# Changing a minibinder against alanyl-tRNA synthetase

The target is alanyl-tRNA synthetase from *Granulicella aggregans*.

Target sequence: MTDTRLTFTSQVTDIRLESRSGLAARWQIALEHTLFTSASSTGTLLAIAPSGARLEVPVLGVVEEDGTVWHIVDKPLTDGTEVTGTLAEFLA

Starting binder: NNQRISVYGKLGPLMADVLIRMQGELSVNTQVILVEPQQKIRRIYLKVKKKYGLTEKTERKLDKVILRILREEERETKDKIAKKILRMILRIL

This is the structural model for those sequences.
Amino acid sequence: MTDTRLTFTSQVTDIRLESRSGLAARWQIALEHTLFTSASSTGTLLAIAPSGARLEVPVLGVVEEDGTVWHIVDKPLTDGTEVTGTLAEFLA
Amino acid sequence: NNQRISVYGKLGPLMADVLIRMQGELSVNTQVILVEPQQKIRRIYLKVKKKYGLTEKTERKLDKVILRILREEERETKDKIAKKILRMILRIL
């Protein structure tokens, strides 16, 4: 088994609403530590609740603002949520 | 050994559980109603922490402010699911 995608663990530090339209929303979340960059901007976050419940959330892109990388997602994850990030492809 | 957990310290884990466990049951409107007051609370908490530090006295005052914000949102919201969730959270806090 040769999964060479980069993974990392982190915690959500902030969230903001990017937009909503009808029954859909886009959120932006900040992480304490991230390997996502503008060049490698898609992948997943596996969110893990204190109860042990898990939710896989796609990362649709990133926005870098004042030294903060904001991860674009379609489900809200608020500060303190533990996540495991997986990049969609190898870094060059 | 009299450790105390602030309302802010309890709120984060509770909201994370709600948002992860109930994701398929929460409309976008419900999600926004739950997230927005938590973010307002976070901004107040960080501002107070920066200006005054987090003494026990300051955290007790913050607890009162946080509970007031959540009670006002619970009372004012017209979203029945958000209202139920806020009531449940307030009982635990």

All structures and effects on binding described here are computed predictions, not laboratory measurements.

## Design 1: Q23M/Q31F/R42N

Is Q23M/Q31F/R42N a good or a bad idea for binding?

Prediction: A bad idea; binding drops sharply. Replacing the binder's Arg42, on helix 2, with asparagine keeps a hydrogen bond to the backbone of target Thr13 but loses the salt bridge to target Asp14. The other two positions retain their contacts, so the lost charge pair is a plausible, unproven cause. The starting binder remains the incumbent, the best design so far.

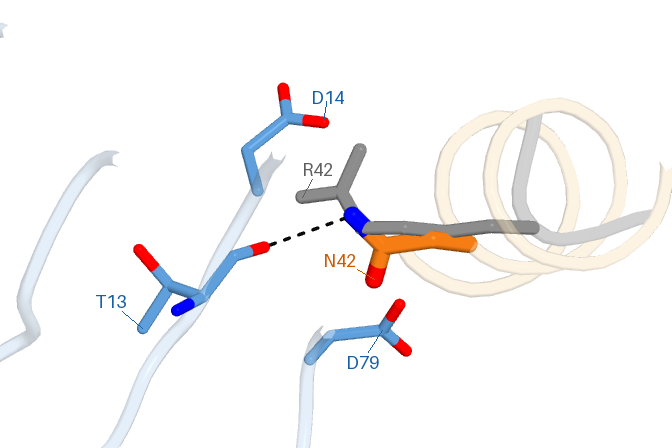
R42N beside target Thr13, Asp14 and Asp79, with the old side chain gray, the new one orange and target residues blue. In every panel, a dashed line is a polar contact in that particular model; the description keeps to bonds found in a majority of the models.

## Design 2: I20V

What does I20V do to binding?

Prediction: It leaves binding about the same. The shorter valine on helix 1 gives up target Ala47 and Leu55 but still rests against Ala49, Ala53 and Arg54, which apparently suffices. The incumbent keeps Ile20.

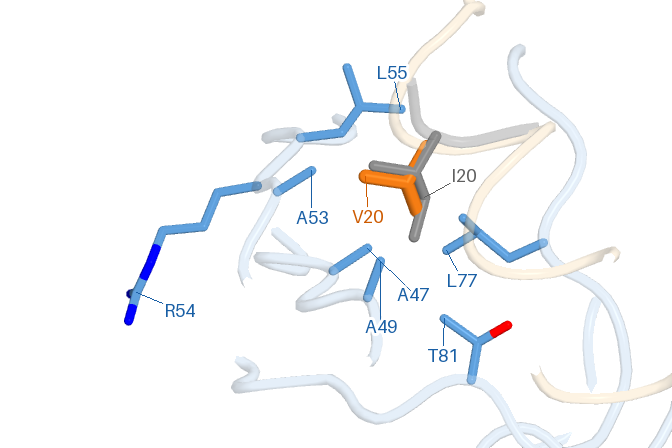
I20V among target Ala47, Ala49, Ala53, Arg54 and Leu55.

## Design 3: P13Q/Q23P/Q31L

Does P13Q/Q23P/Q31L leave binding intact?

Prediction: No, it impairs binding severely. The contacts do not explain this, since Pro23 still meets target Leu55 and Lys75, while the binder's Gln13 and Leu31 add packing. Proline may strain helix 1, though its effect is not isolated. The incumbent stays.

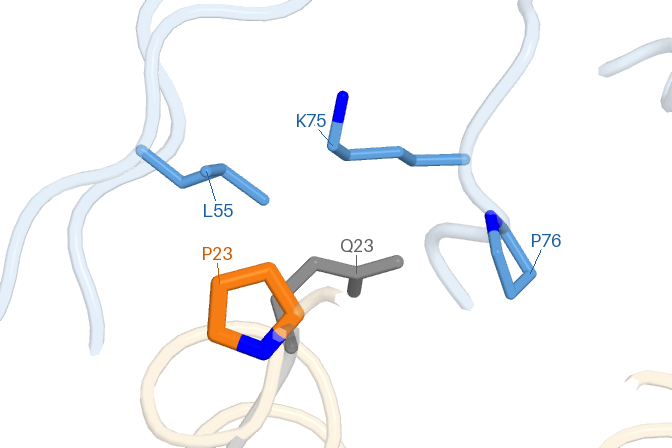
Q23P near target Leu55, Lys75 and Pro76.

## Design 4: Q23Y/V32S/Q39F

Does Q23Y/V32S/Q39F compromise binding?

Prediction: Yes, badly. Small, polar Ser32 only grazes target Trp27, where valine sits snugly, and Phe39 cannot make glutamine's hydrogen bond to the backbone of target Ile15. Either loss could matter, while the binder's Tyr23 keeps the same partners. None of these changes is kept.

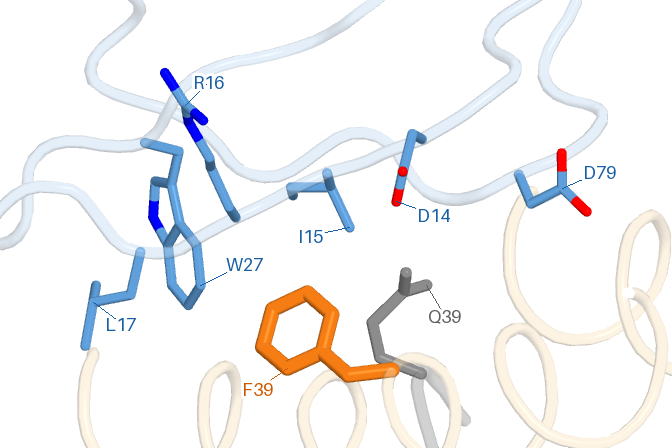
Q39F near target Asp14, Ile15 and Arg16.

## Design 5: Q23L

Would the binder bind better or worse after Q23L?

Prediction: Neither, it should be similar. Leucine keeps target Leu55 and Lys75 and adds Pro76, suggesting that this site does not need glutamine's polar amide. The incumbent stands.

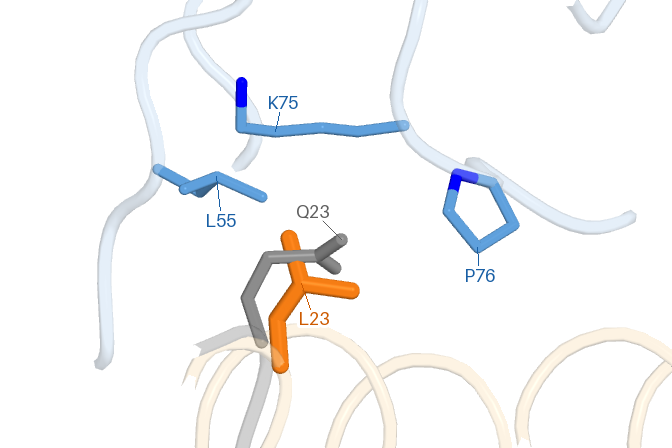
Q23L beside target Leu55, Lys75 and Pro76.

## Design 6: Q38L

Does Q38L weaken or strengthen association with the target?

Prediction: It does neither. Leucine on helix 2 lies against target Thr78 as glutamine does, and the binder's Val35 loses touch with that threonine at no evident cost. The change is dropped.

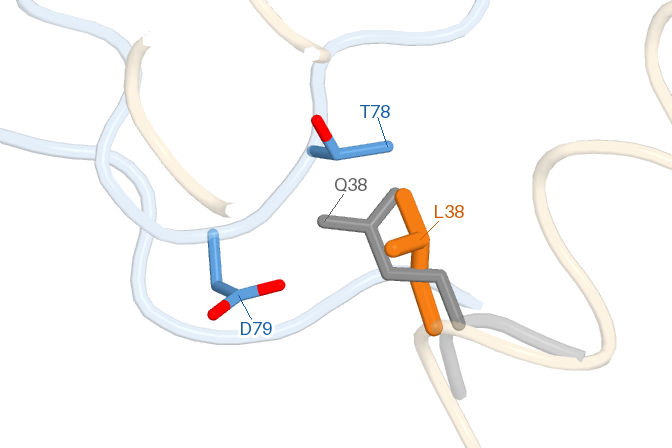
Q38L beside target Thr78 and Asp79.

## Design 7: V28D

Is V28D a good or a bad idea for binding?

Prediction: Neither, really; binding holds steady. Aspartate on helix 2 leaves target Arg20 and Leu23 but hydrogen-bonds to the backbone of target Ala25, perhaps an even trade. The incumbent keeps Val28.

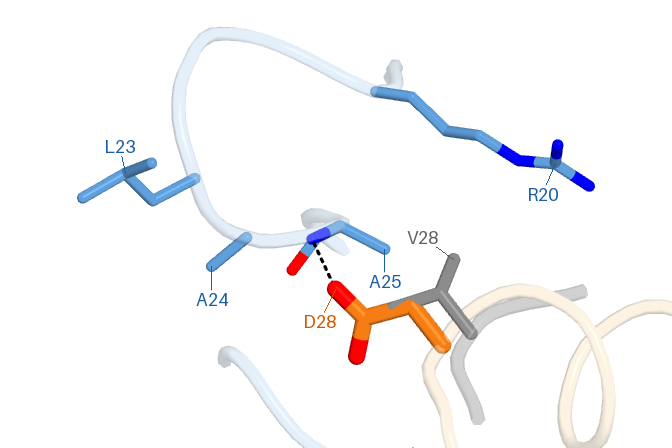
V28D near target Arg20, Leu23, Ala24 and Ala25.

## Design 8: Q39H

How does Q39H affect binding?

Prediction: It impairs binding. Histidine on helix 2 preserves the hydrogen bond to the backbone of target Ile15 but no longer nestles against that residue. Its rigid ring may fit less well than flexible glutamine, which the incumbent retains.

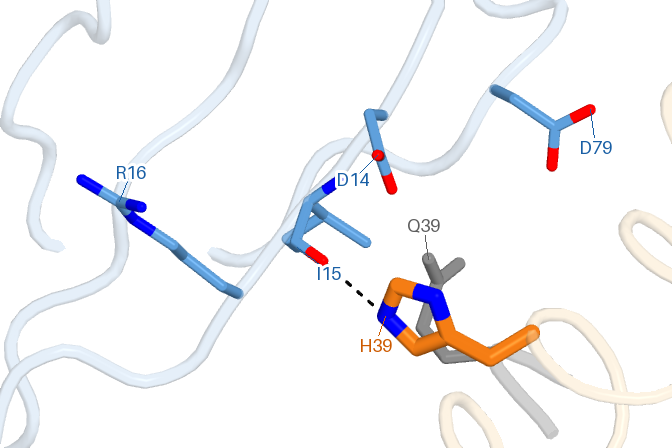
Q39H near target Asp14, Ile15 and Arg16.

## Design 9: Q39N

Does Q39N leave binding intact?

Prediction: Yes, essentially untouched. Like histidine, asparagine keeps the backbone hydrogen bond to target Ile15 and loses the packing. Contacts alone therefore cannot separate the two outcomes; an amide may simply suit the site better than a ring. The incumbent stays.

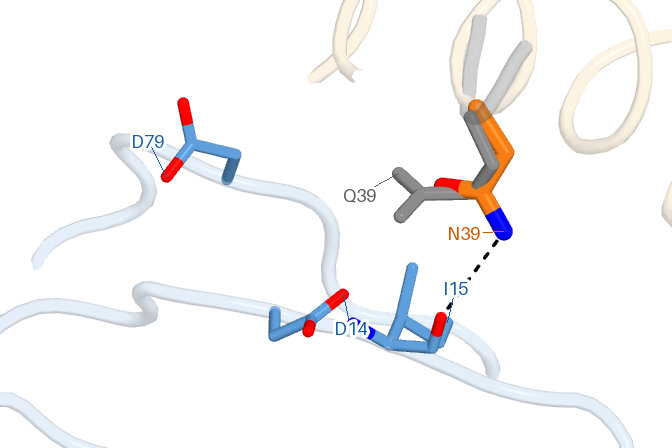
Q39N near target Asp14, Ile15 and Asp79.

## Design 10: Q38Y

Would the binder bind better or worse after Q38Y?

Prediction: Better. Tyrosine stays against target Thr78 and extends to Asp79, adding both packing and a hydrogen bond. Leucine makes neither contact with that aspartate, so reach and a polar tip probably matter. Elsewhere, binder Met15 and Leu19 gain contacts with this target loop, while binder Val35 loses Thr78. This design becomes the incumbent.

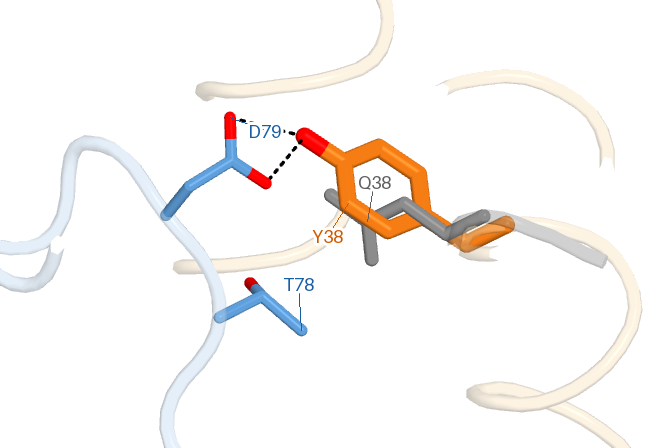
Q38Y beside target Thr78 and Asp79.

## Design 11: G12R/A16P/Q23H

Does G12R/A16P/Q23H weaken or strengthen association with the target?

Prediction: It strengthens it. On helix 1, Arg12 forms a salt bridge with target Asp79 where glycine has no lasting contact. Pro16 settles against target Thr81, and His23 keeps target Leu55 and Lys75. Binder Gln31 gains a hydrogen bond to target Trp27, while binder Tyr8 loses its bond to Asp79. The new charge pair is an attractive explanation, but it is not tested alone. All three changes join Q38Y in the incumbent.

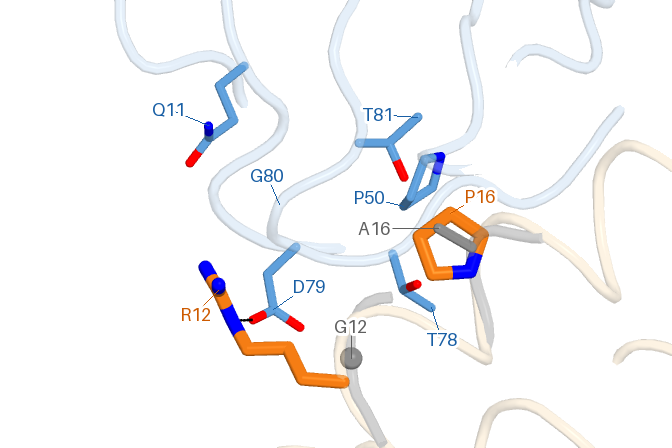
A16P and G12R near target Pro50, Thr78, Asp79 and Thr81.

## Design 12: Y38R

Is Y38R a good or a bad idea for binding?

Prediction: A bad idea; binding drops. Arginine gains a salt bridge to target Asp79 but loses tyrosine's packing there, and the binder's Gln31 and Gln39 lose hydrogen bonds to target Trp27 and Ile15. With binder Arg12 and Arg42 already paired to that aspartate, another positive charge may add little. The incumbent keeps Tyr38.

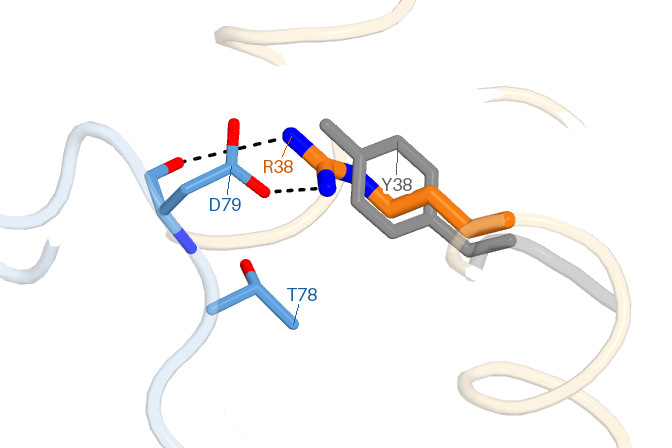
Y38R beside target Thr78 and Asp79.

## Design 13: P16T

What does P16T do to binding?

Prediction: It leaves binding about the same. Threonine adds contacts with target Ala49 and Pro50 and a hydrogen bond to Thr81, while binder Asp17 loses touch with Ala49. Extra contacts need not bring a predicted gain, and the incumbent stays.

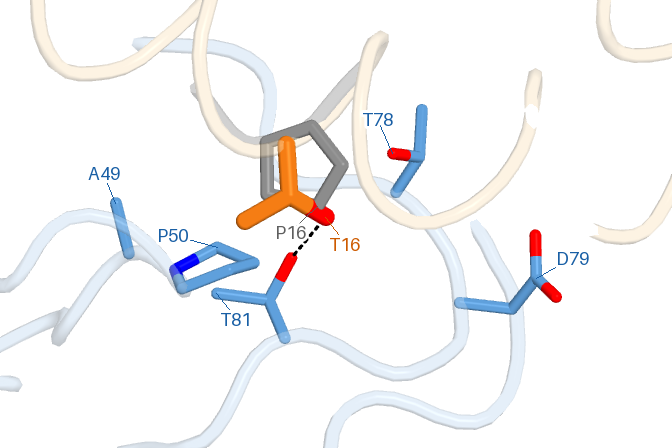
P16T among target Ala49, Pro50 and Thr81.

## Design 14: P16A

Does P16A compromise binding?

Prediction: No, binding is about the same. The restored alanine only brushes target Pro50, Thr78 and Thr81, so proline's firmer contact with Thr81 seems dispensable. This points to G12R, Q23H or both as the source of the gain in design 11. The incumbent keeps Pro16.

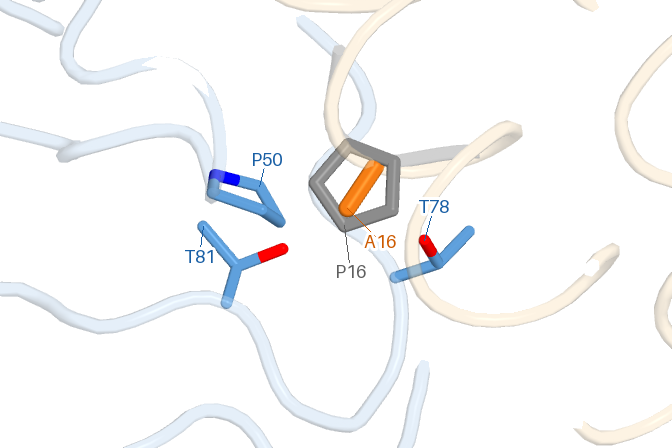
P16A near target Pro50, Thr78 and Thr81.

## Design 15: G9E/H23S/R42G

Would the binder bind better or worse after G9E/H23S/R42G?

Prediction: Worse. Gly42 loses arginine's hydrogen bond to target Thr13 and its salt bridges to Asp14 and Asp79. Ser23 no longer reaches target Lys75, and binder position 9 has no stable partner either way. Losing the arginine again looks costly, though again it is not the only change. The incumbent stands.

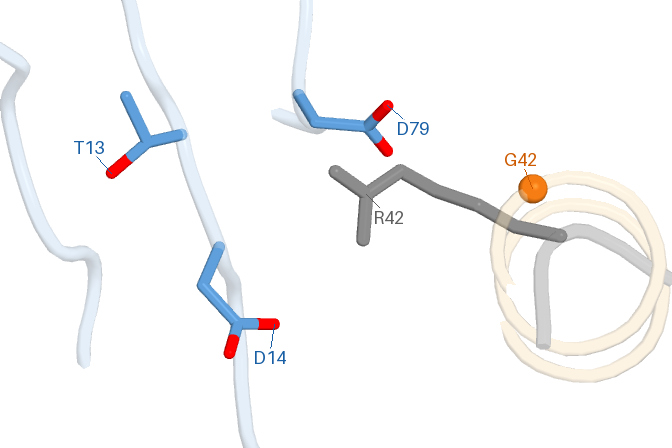
R42G near target Thr13, Asp14 and Asp79.

## Design 16: P16A/I20V/V28E

Does P16A/I20V/V28E weaken or strengthen association with the target?

Prediction: It does neither. Ala16 leans on target Pro50 instead of Thr81, and Val20 holds target Ala49, Ala53 and Arg54 while releasing Ala47, Ile48 and Leu55. Glu28 reaches target Ala24 and Ala25, whereas the incumbent's Val28 now has no lasting contact. These modest shifts appear tolerated, but none is carried forward.

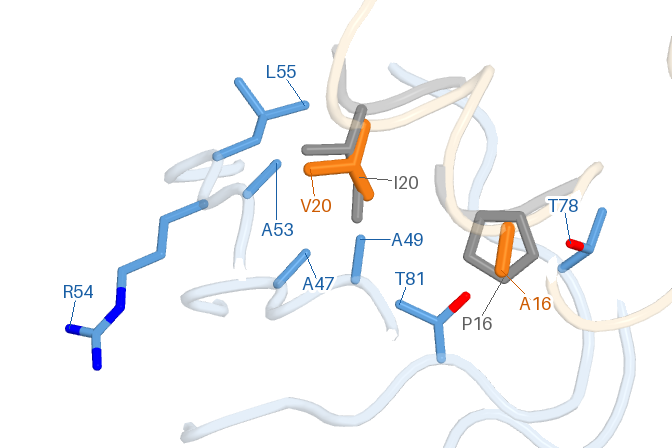
I20V and P16A near target Ala49, Ala53, Arg54, Leu55 and Thr81.

## Design 17: I20S/R21L/Q39H

Is I20S/R21L/Q39H a good or a bad idea for binding?

Prediction: A bad idea; binding falls steeply. Ser20 merely skims target Ala53 and Leu55, leaving a largely nonpolar patch poorly covered, and Leu21 loses arginine's contact with target Ala53. His39 lacks glutamine's hydrogen bonds to target Asp14 and Ile15. Q39H alone is already unfavorable in design 8, and the lost helix 1 packing probably adds to the damage. The incumbent stays.

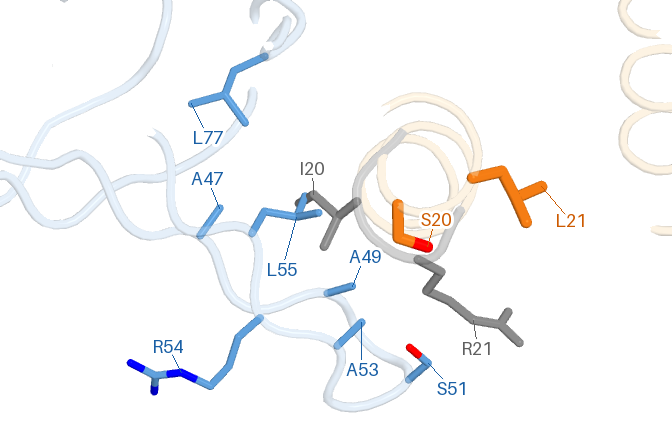
I20S and R21L near target Ala49, Ala53, Arg54 and Leu55.

## Design 18: V28W

How does V28W affect binding?

Prediction: It leaves binding essentially unchanged. Tryptophan spreads over target Leu17, Ala25, Arg26 and Trp27, none of which valine steadily touches. Covering this surface seems to be worth little, and the change is not kept.

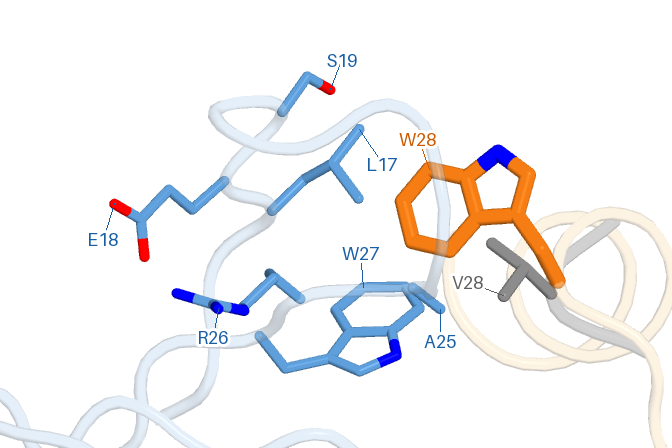
V28W beside target Leu17, Ala25, Arg26 and Trp27.

## Design 19: V28Y

Does V28Y leave binding intact?

Prediction: Yes, much as it is. Tyrosine adds contacts with target Leu17, Ala25 and Trp27. Aromatic and acidic replacements fare alike here, suggesting a permissive binder position. The incumbent keeps Val28.

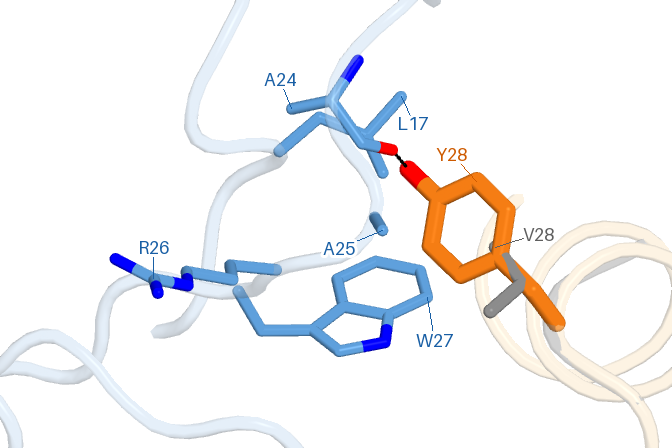
V28Y beside target Leu17, Ala25 and Trp27.

## The final design: G12R/A16P/Q23H/Q38Y

Design 11 is the best overall. It is predicted to bind far better than the starting binder, and its interface is modelled with confidence.

Final sequence: NNQRISVYGKLRPLMPDVLIRMHGELSVNTQVILVEPYQKIRRIYLKVKKKYGLTEKTERKLDKVILRILREEERETKDKIAKKILRMILRIL

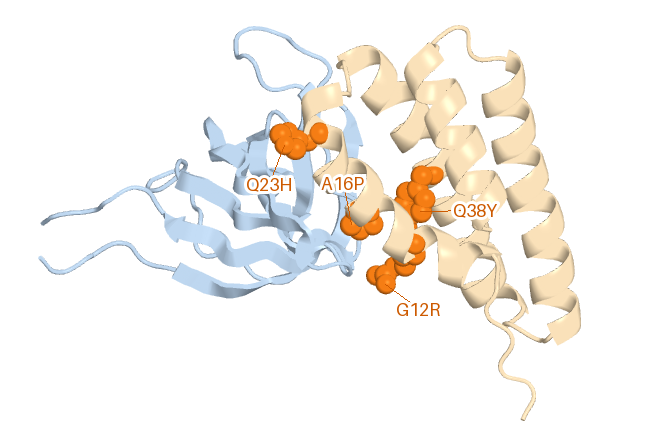
The final complex, with the target pale blue, the binder pale orange and side chains that differ from the start as orange spheres.

## What this target wants from a binder

The predictions favor positive charges and hydrogen-bond donors around target Asp14 and Asp79. On the binder, that means tyrosine at 38, the one gain traced to a single change, an amide at 39, and probably arginines at 12 and 42.

They also favor nonpolar packing: isoleucine or valine at binder position 20 against target Ala49 and Ala53, and probably valines at 32 and 35 against target Trp27. Binder Asp17 and Gln31 hydrogen-bond to target Ser51 and Trp27, though neither is tested alone. Binder positions 16 and 28 tolerate variety, and 23 accommodates glutamine, leucine or histidine.

The predictions disfavor histidine at binder position 39 and arginine in place of Tyr38. On the less direct evidence of combined changes, they also argue against removing the binder's Arg42 or placing serine at 20 or 32, proline at 23 or phenylalanine at 39.